# Case study: nanobody candidates against a DUF930 domain-containing protein

Target, the DUF930 domain-containing protein from Rhizobiaceae: MIRPSRMLSAKVLSDPRSRKARKELALLSPPDQVEQLCGLEAMAQVGMWSETFRPDRIVAYAMADPQTNGNSFLAKGAALHSGRAWYALEFKCDLTEDRKKVVSFEFRVGEAIPREDWAEHNLPDEDTSVAPD

Starting nanobody, numbered sequentially along the chain: QVQLVESGGGLVQAGGSLRLSCAASGYPLILYTVGWFRQAPGKEREGVAAMNGFLGTALYADSVKGRFTISRDKGKNTVYLQMDSLKPEDTATYYCAARGLLSKSDEYDHWGQGTQVTVSS

Modelled complex:
Amino acid sequence: MIRPSRMLSAKVLSDPRSRKARKELALLSPPDQVEQLCGLEAMAQVGMWSETFRPDRIVAYAMADPQTNGNSFLAKGAALHSGRAWYALEFKCDLTEDRKKVVSFEFRVGEAIPREDWAEHNLPDEDTSVAPD
Amino acid sequence: QVQLVESGGGLVQAGGSLRLSCAASGYPLILYTVGWFRQAPGKEREGVAAMNGFLGTALYADSVKGRFTISRDKGKNTVYLQMDSLKPEDTATYYCAARGLLSKSDEYDHWGQGTQVTVSS
Repeated sequence: MIRPSRMLSAKVLSDPRSRKARKELALLSPPDQVEQLCGLEAMAQVGMWSETFRPDRIVAYAMADPQTNGNSFLAKGAALHSGRAWYALEFKCDLTEDRKKVVSFEFRVGEAIPREDWAEHNLPDEDTSVAPD
Repeated sequence: QVQLVESGGGLVQAGGSLRLSCAASGYPLILYTVGWFRQAPGKEREGVAAMNGFLGTALYADSVKGRFTISRDKGKNTVYLQMDSLKPEDTATYYCAARGLLSKSDEYDHWGQGTQVTVSS
């Protein structure tokens, strides 16, 4: 598990031009706030950590249901989409009591998920029709 | 309610340029993937470009790579498609569409009405 020292999603969301995004997130139910913020942090952390991954989607429940306990979120069976493939992803995420910020994060990017397994996990095929460079 | 409105289409000569805009209302695009799609008469709709609204990263179809550029203005909640070196085969109705970055659905579920692009030789 990689444990970054700097949280990334708060900086993007604190931008004055992200005010509408902050308002929309605040209208979500508490479980949805936790899932959404943690997923955004995961996407940003993978993007910062790797020069080769260009994440464009995360499915927190792809291979197993995530576990939510208060303001802590554990996704042991997540998947991330980068390029033309899906990769196994595990992440753990803790939020502030008001659910506005991620305070700790750790993750691991696993192996590419075999294409023949994508349908079982409800992962979209390359029919999203936009090829990476 | 969420609405996407495309603009900037028109008639242009081959080799020319156009810039399409996708203005979103009720949508904080930073939480969404925005895609540009196109459909020519008698053909299936195809994806052209997409942008991760949170990271600002972009993807392109091979047929437009190096000619088209997707960008955004977070303050205006607008995504752009700059189309350079246009070819007659780029003639189509262009649509923008959005999907939540963490949506449980794999489909784009918000679509604009489209804007026509015609490239003459």

Every structure here is modelled, and every verdict on binding comes from a computed score of the interface, not from a measurement.

## 1. Candidate L102I

The edit L102→I, in CDR3, is predicted to bind far better than the starting design, and it becomes the baseline. L102 sits among the target's Q36, G39, L40 and I58. I102 keeps all four neighbours, adds contact with E35, and its backbone gains an H-bond to Q36. The two side chains are equally greasy and equal in size, so the likely difference is shape: isoleucine branches closer to the backbone, which may suit this site better.

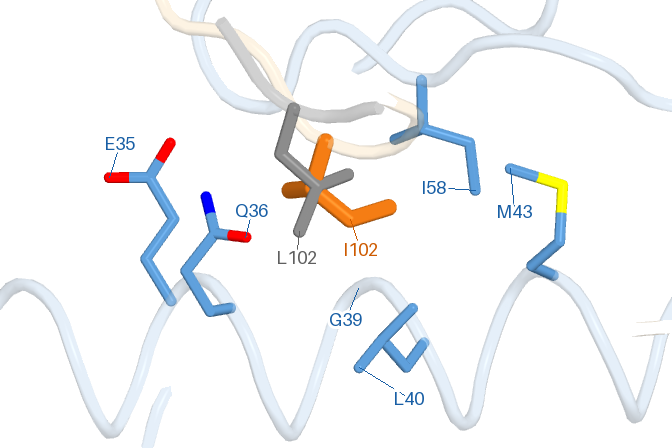
L102→I in close-up, with the old side chain in gray, the new one in orange and target residues E35, Q36, G39, L40, M43 and I58 in blue. Dashes in these pictures mark polar contacts in a single prediction; the discussion ignores those that don't recur across predictions.

## 2. Candidate N52E

In CDR2, N52→E ranks far lower than the baseline, which stays as it was. The side chain of N52 forms an H-bond to the backbone of the target's P55. With E52, the model finds no dependable placement for the residue, and that bond is gone. Glutamate is longer and negatively charged, so it is probably a poor stand-in for the compact, neutral amide.

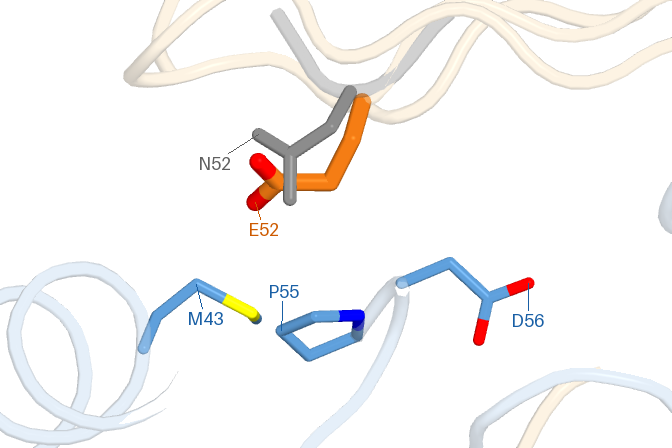
N52→E, with the variant laid onto the earlier design's pose, near target residues M43, P55 and D56.

## 3. Candidate G100R

G100→R, in CDR3, scores above the baseline and is carried forward. G100 has no side chain and makes only marginal contact with the target's R57. R100 forms a salt bridge with the target's E24 and an H-bond to Q36. A positive charge beside an acidic helix residue is a plausible source of the gain, which outweighs the loss of two backbone H-bonds to Y61, from K104 and S105.

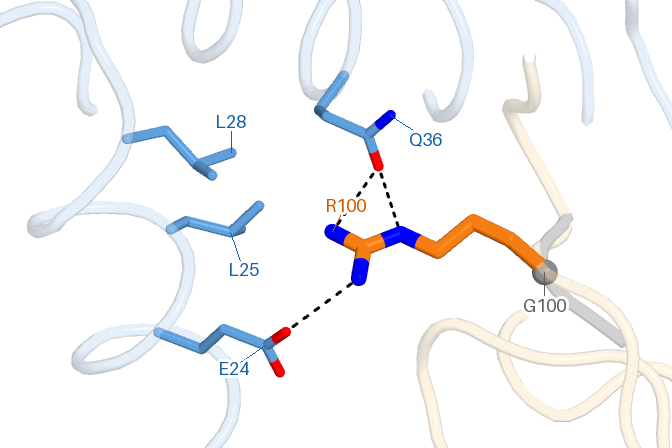
G100→R in close-up, with target residues E24, L25, L28 and Q36.

## 4. Candidate K104R + D106G

Two CDR3 edits, K104→R and D106→G, together score level with the baseline, which is kept. K104 already forms a salt bridge with the target's E35. R104 holds E35, reaches D32 as well, and both bonds to and lies against Y61. D106 has no lasting target contact, while the backbone of G106 forms an H-bond to R57. Against these gains, D109 loses its contacts with T128, and S105 loses N122. The exchange may simply balance out, though the pair cannot show what either edit does alone.

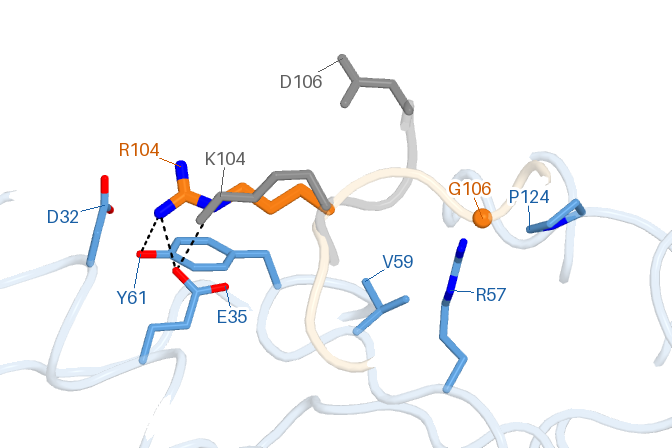
K104→R and D106→G in close-up, with target residues D32, E35, R57, V59, Y61 and P124.

## 5. Candidate E107G

E107→G, also in CDR3, is predicted to bind about as well as the baseline, so nothing is carried forward. Neither E107 nor G107 has a lasting contact with the target. A few neighbouring contacts do disappear: S105 with N122, the D109 H-bond to T128, and W111 with T128. Since the prediction hardly moves, these peripheral contacts probably contribute little.

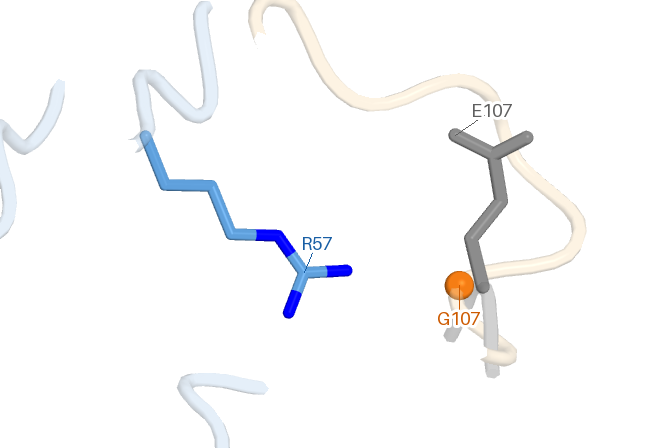
E107→G in close-up, with target residue R57.

## 6. Candidate I102F

At the position of the first candidate, I102→F ranks far below the baseline, which stands. F102 still touches Q36, G39 and L40 and adds M43, but it loses E35, I58 and the backbone H-bond to Q36. The whole pose shifts, and the side chains of T33 and N52 lose their H-bonds to the backbones of D56 and P55. Greasiness is retained, so the bulk of the flat aromatic ring is the likelier problem.

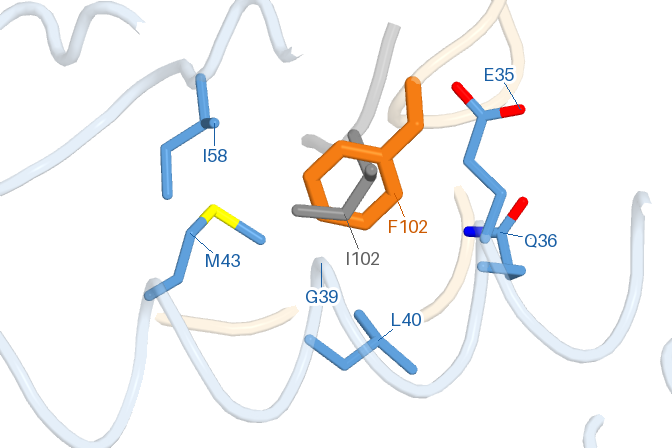
I102→F in close-up, with target residues E35, Q36, G39, L40, M43 and I58.

## 7. Candidate L101R

Next door in CDR3, L101→R is predicted to bind far worse, and the baseline is unchanged. L101 nestles against the target's L40, M43 and D56, while its backbone pairs with that of I58. R101 has no reliable modelled position. A charged side chain is presumably a costly replacement for leucine beside the greasy L40 and M43, even with the acidic D56 nearby.

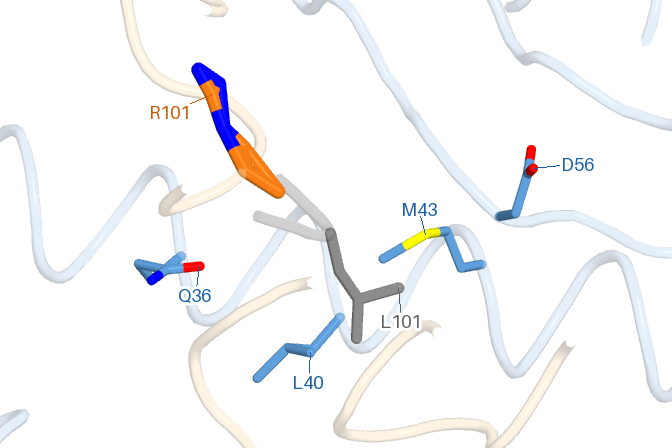
L101→R in close-up, with target residues Q36, L40, M43 and D56.

## 8. Candidate L55K

L55→K, in CDR2, scores far below the baseline and is set aside. L55 lies against the target's M43 and A44, both nonpolar. K55 leaves them and settles beside D56 as the pose shifts. Y27 gains contacts with L28 and Q36, but T33 loses its H-bond to the backbone of D56. An attractive charge nearby does not seem to repay the lost hydrophobic contact.

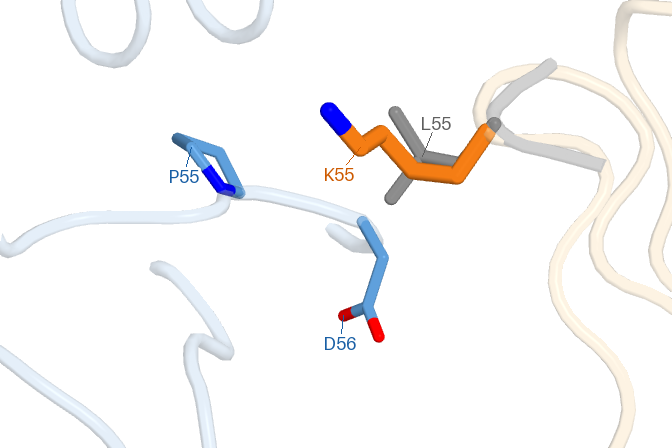
L55→K, with the old binder laid onto the new pose, near target residues P55 and D56.

## 9. Candidate L101A + S105T

The CDR3 edits L101→A and S105→T together rank lower than the baseline, which remains in place. A101 keeps the backbone pairing with I58 but loses the side-chain contacts with L40, M43 and D56. T105 gives up N122 for a marginal touch on V59. The pose also shifts, and N52 loses its H-bond to the backbone of P55. Alanine's small size may leave the greasy patch underfilled, but this pair cannot assign the blame.

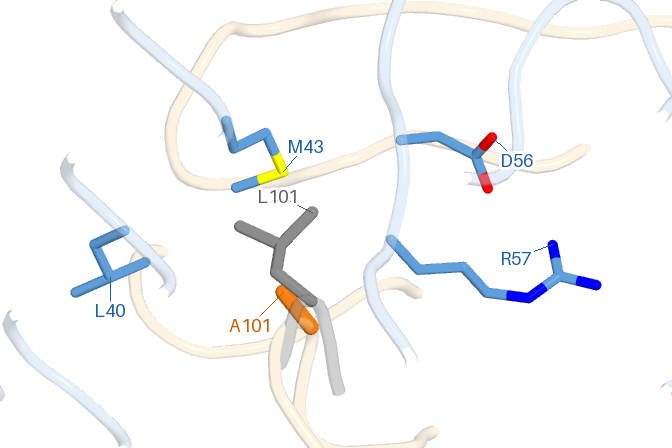
L101→A in close-up, with target residues L40, M43, D56 and R57.

## 10. Candidate N52T

N52→T, in CDR2, is predicted to bind far worse than the baseline, which is retained. As with E52, the model cannot place the new residue with confidence, and the H-bond to the backbone of P55 is lost. Threonine is polar and uncharged, so charge alone cannot explain the trouble at this position. Its shorter side chain may fail to replace what asparagine's amide provides.

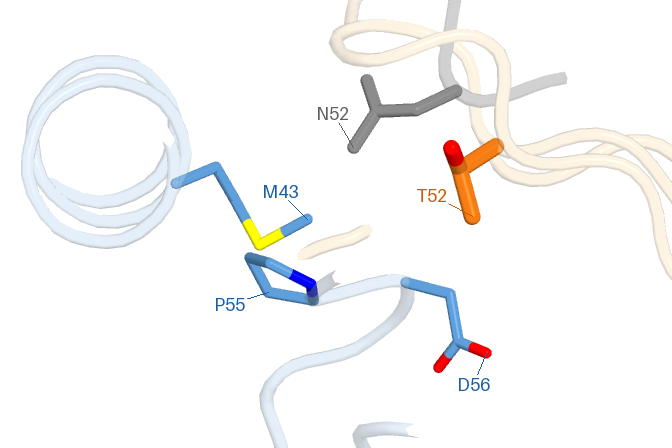
N52→T in close-up, with target residues M43, P55 and D56.

## 11. Candidate I102L + S105G

I102→L, which restores the starting residue, and S105→G, both in CDR3, together score below the baseline, so neither is adopted. L102 keeps Q36, G39, L40 and I58 but loses E35 and the backbone H-bond to Q36. G105 loses N122, and the K104 salt bridge with E35 disappears too. The lost contacts at 102 mirror those gained in the first candidate, yet S105→G may share responsibility.

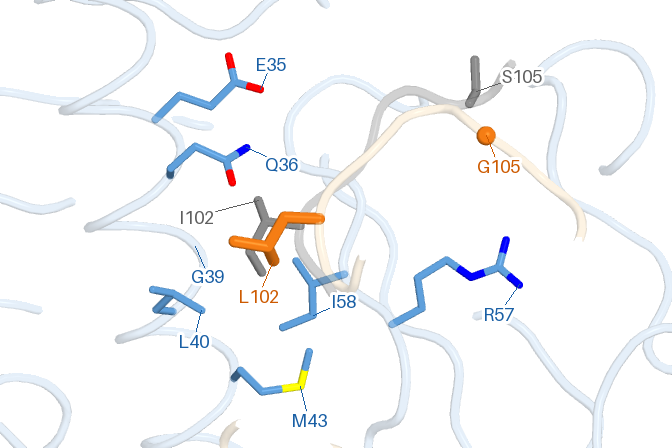
I102→L and S105→G in close-up, with target residues E35, Q36, G39, L40, M43, R57 and I58.

## 12. Candidate L59V + I102Y

L59→V, in CDR2, and I102→Y, in CDR3, together are predicted to bind far worse; the baseline holds. V59 loses contact with R54 and only grazes D56 and V130. Y102 keeps Q36 alone from the set that I102 touched, and the pose shifts. Tyrosine's bulky ring may be as awkward here as phenylalanine's, although the edit at 59 prevents a clean verdict.

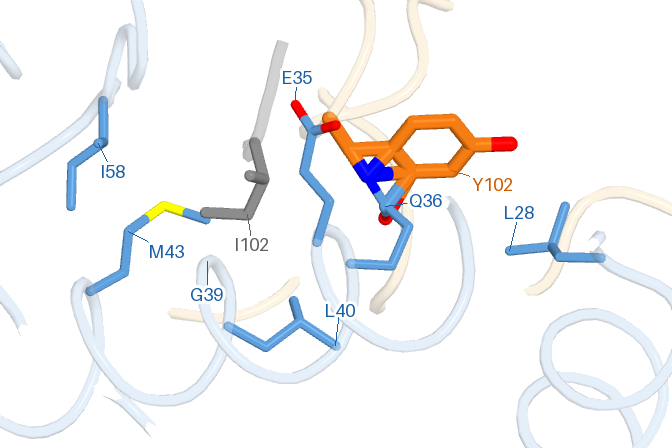
I102→Y in close-up, with target residues L28, E35, Q36, G39, L40, M43 and I58.

## 13. Candidate L101A

L101→A, now by itself, ranks below the baseline and is not kept. A101 has no lasting contact with the target: L40, M43, D56 and the backbone pairing with I58 are all lost. The pose shifts, and the H-bonds from T33 and N52 to the target's backbone go as well. This single edit shows that shortening L101 is enough to worsen the prediction, probably because alanine offers too little greasy surface.

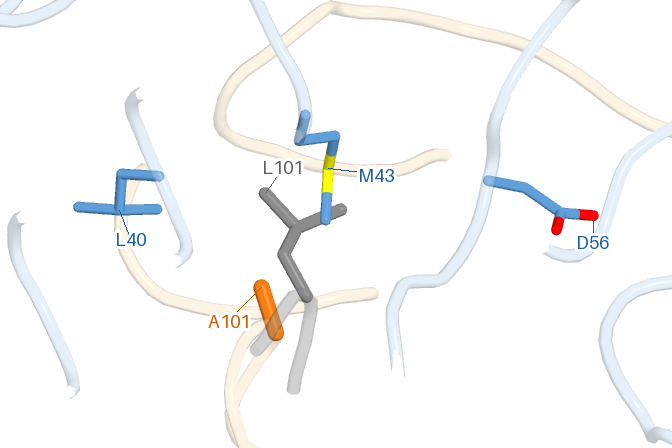
L101→A in close-up, with target residues L40, M43 and D56.

## 14. Candidate N52H

N52→H, in CDR2, scores far below the baseline, which does not change. H52 rests against the target's M43 and D56 but does not keep the H-bond to the backbone of P55. T33 also loses its H-bond to the backbone of D56, and L55 loses M43. Histidine can form H-bonds, so that ability alone is evidently not enough; its larger ring may fit poorly.

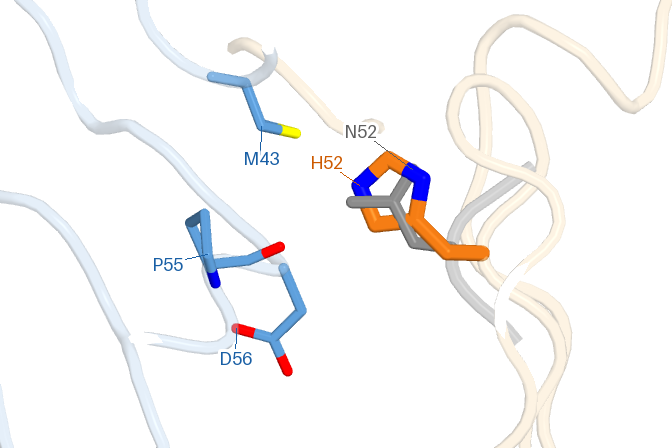
N52→H in close-up, with target residues M43, P55 and D56.

## 15. Candidate R99I + K104R

The CDR3 edits R99→I and K104→R together are predicted to bind better than the baseline, and both are carried forward. R99 sits close to the target's R57, where two positive charges should repel; I99 keeps the contact without the charge. R104 exchanges the salt bridge with E35 for one with D32 and lies against Q36. Relief of repulsion is a reasonable explanation, but the contributions of the two edits are not separated.

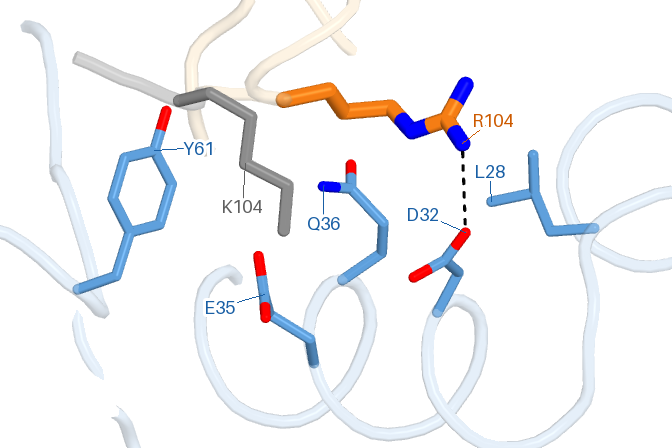
K104→R in close-up, with target residues L28, D32, E35, Q36 and Y61.

## 16. Candidate P28F + T33V

In CDR1, P28→F and T33→V together score about the same as the baseline, which is kept. F28 stays against the target's K20 and A21 but loses E24. V33 cannot make the side-chain H-bond that T33 makes to the backbone of D56, and only grazes that residue. The contacts alone do not explain why these losses leave the prediction level.

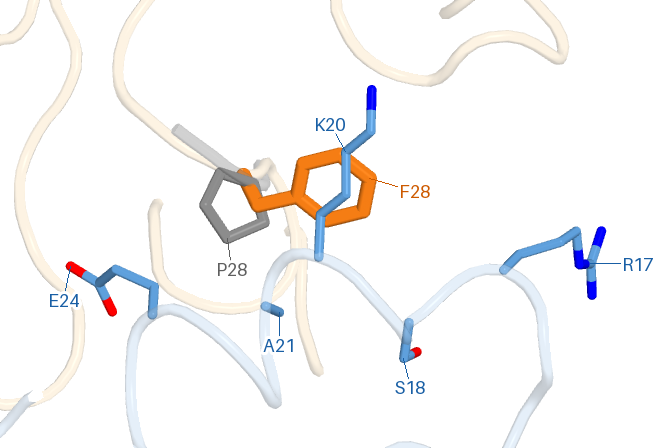
P28→F in close-up, with target residues R17, S18, K20, A21 and E24.

## 17. Candidate N52M + I99Q

N52→M, in CDR2, and I99→Q, in CDR3, together rank far lower than the baseline, which stays. Neither new residue has a trustworthy position in the model. The H-bond from N52 to the backbone of P55 is lost, as is I99's contact with R57. Methionine's nonpolar side chain cannot replace the amide's polar role, which may account for much of the drop, but the share due to Q99 is unknown.

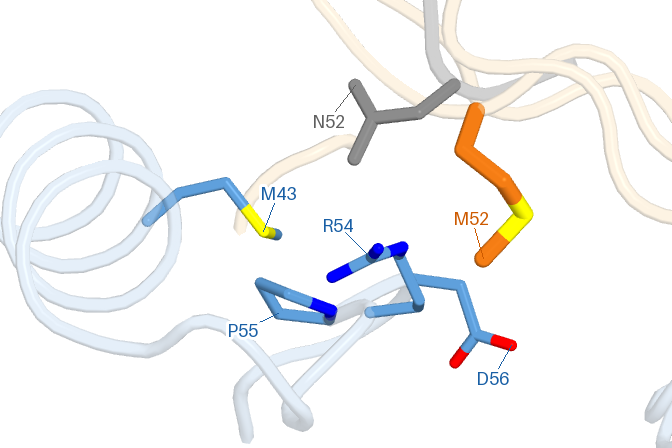
N52→M, with the variant laid onto the earlier design's pose, near target residues M43, R54, P55 and D56.

## The overall best and what the target favors

The best design carries R99→I, G100→R, L102→I and K104→R, and is predicted to bind far better than the starting nanobody: QVQLVESGGGLVQAGGSLRLSCAASGYPLILYTVGWFRQAPGKEREGVAAMNGFLGTALYADSVKGRFTISRDKGKNTVYLQMDSLKPEDTATYYCAAIRLISRSDEYDHWGQGTQVTVSS

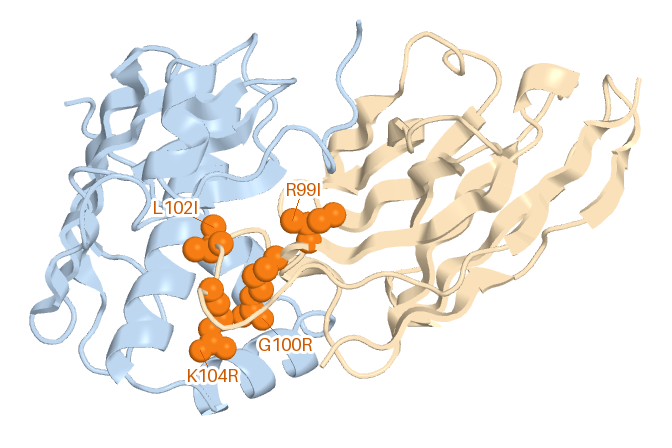
The whole complex, with the target in pale blue, the binder in pale orange and the side chains that differ from the start as orange spheres.

The predictions favor a CDR3 that combines greasy contacts with well-placed positive charge. Position 102 wants isoleucine, against Q36, G39, L40 and I58. Leucine there ranks lower, though its return was tested only alongside another edit, and phenylalanine does much worse. Position 101 wants a full-sized greasy side chain such as leucine beside L40 and M43; alanine is too little, and arginine fares worse still.

Position 100 favors arginine, which can pair with the acidic E24. At 104, a positive charge suits the acidic D32 and E35, but any advantage of arginine over lysine remains unproven. At 99, near the target's R57, an uncharged isoleucine looks preferable to arginine, with the caveat that it was tested only in combination.

In CDR2, N52 is the position to leave alone: glutamate, threonine and histidine each cost a great deal, and the candidate with methionine fell just as far. L55 should stay greasy against M43 and A44, since lysine there is heavily penalized. Positions 28, 33 and 107 appear more tolerant of the edits tried. Above all, the predictions advise against putting charge into the greasy patch around M43, bulky rings at 102, or positive charge beside R57.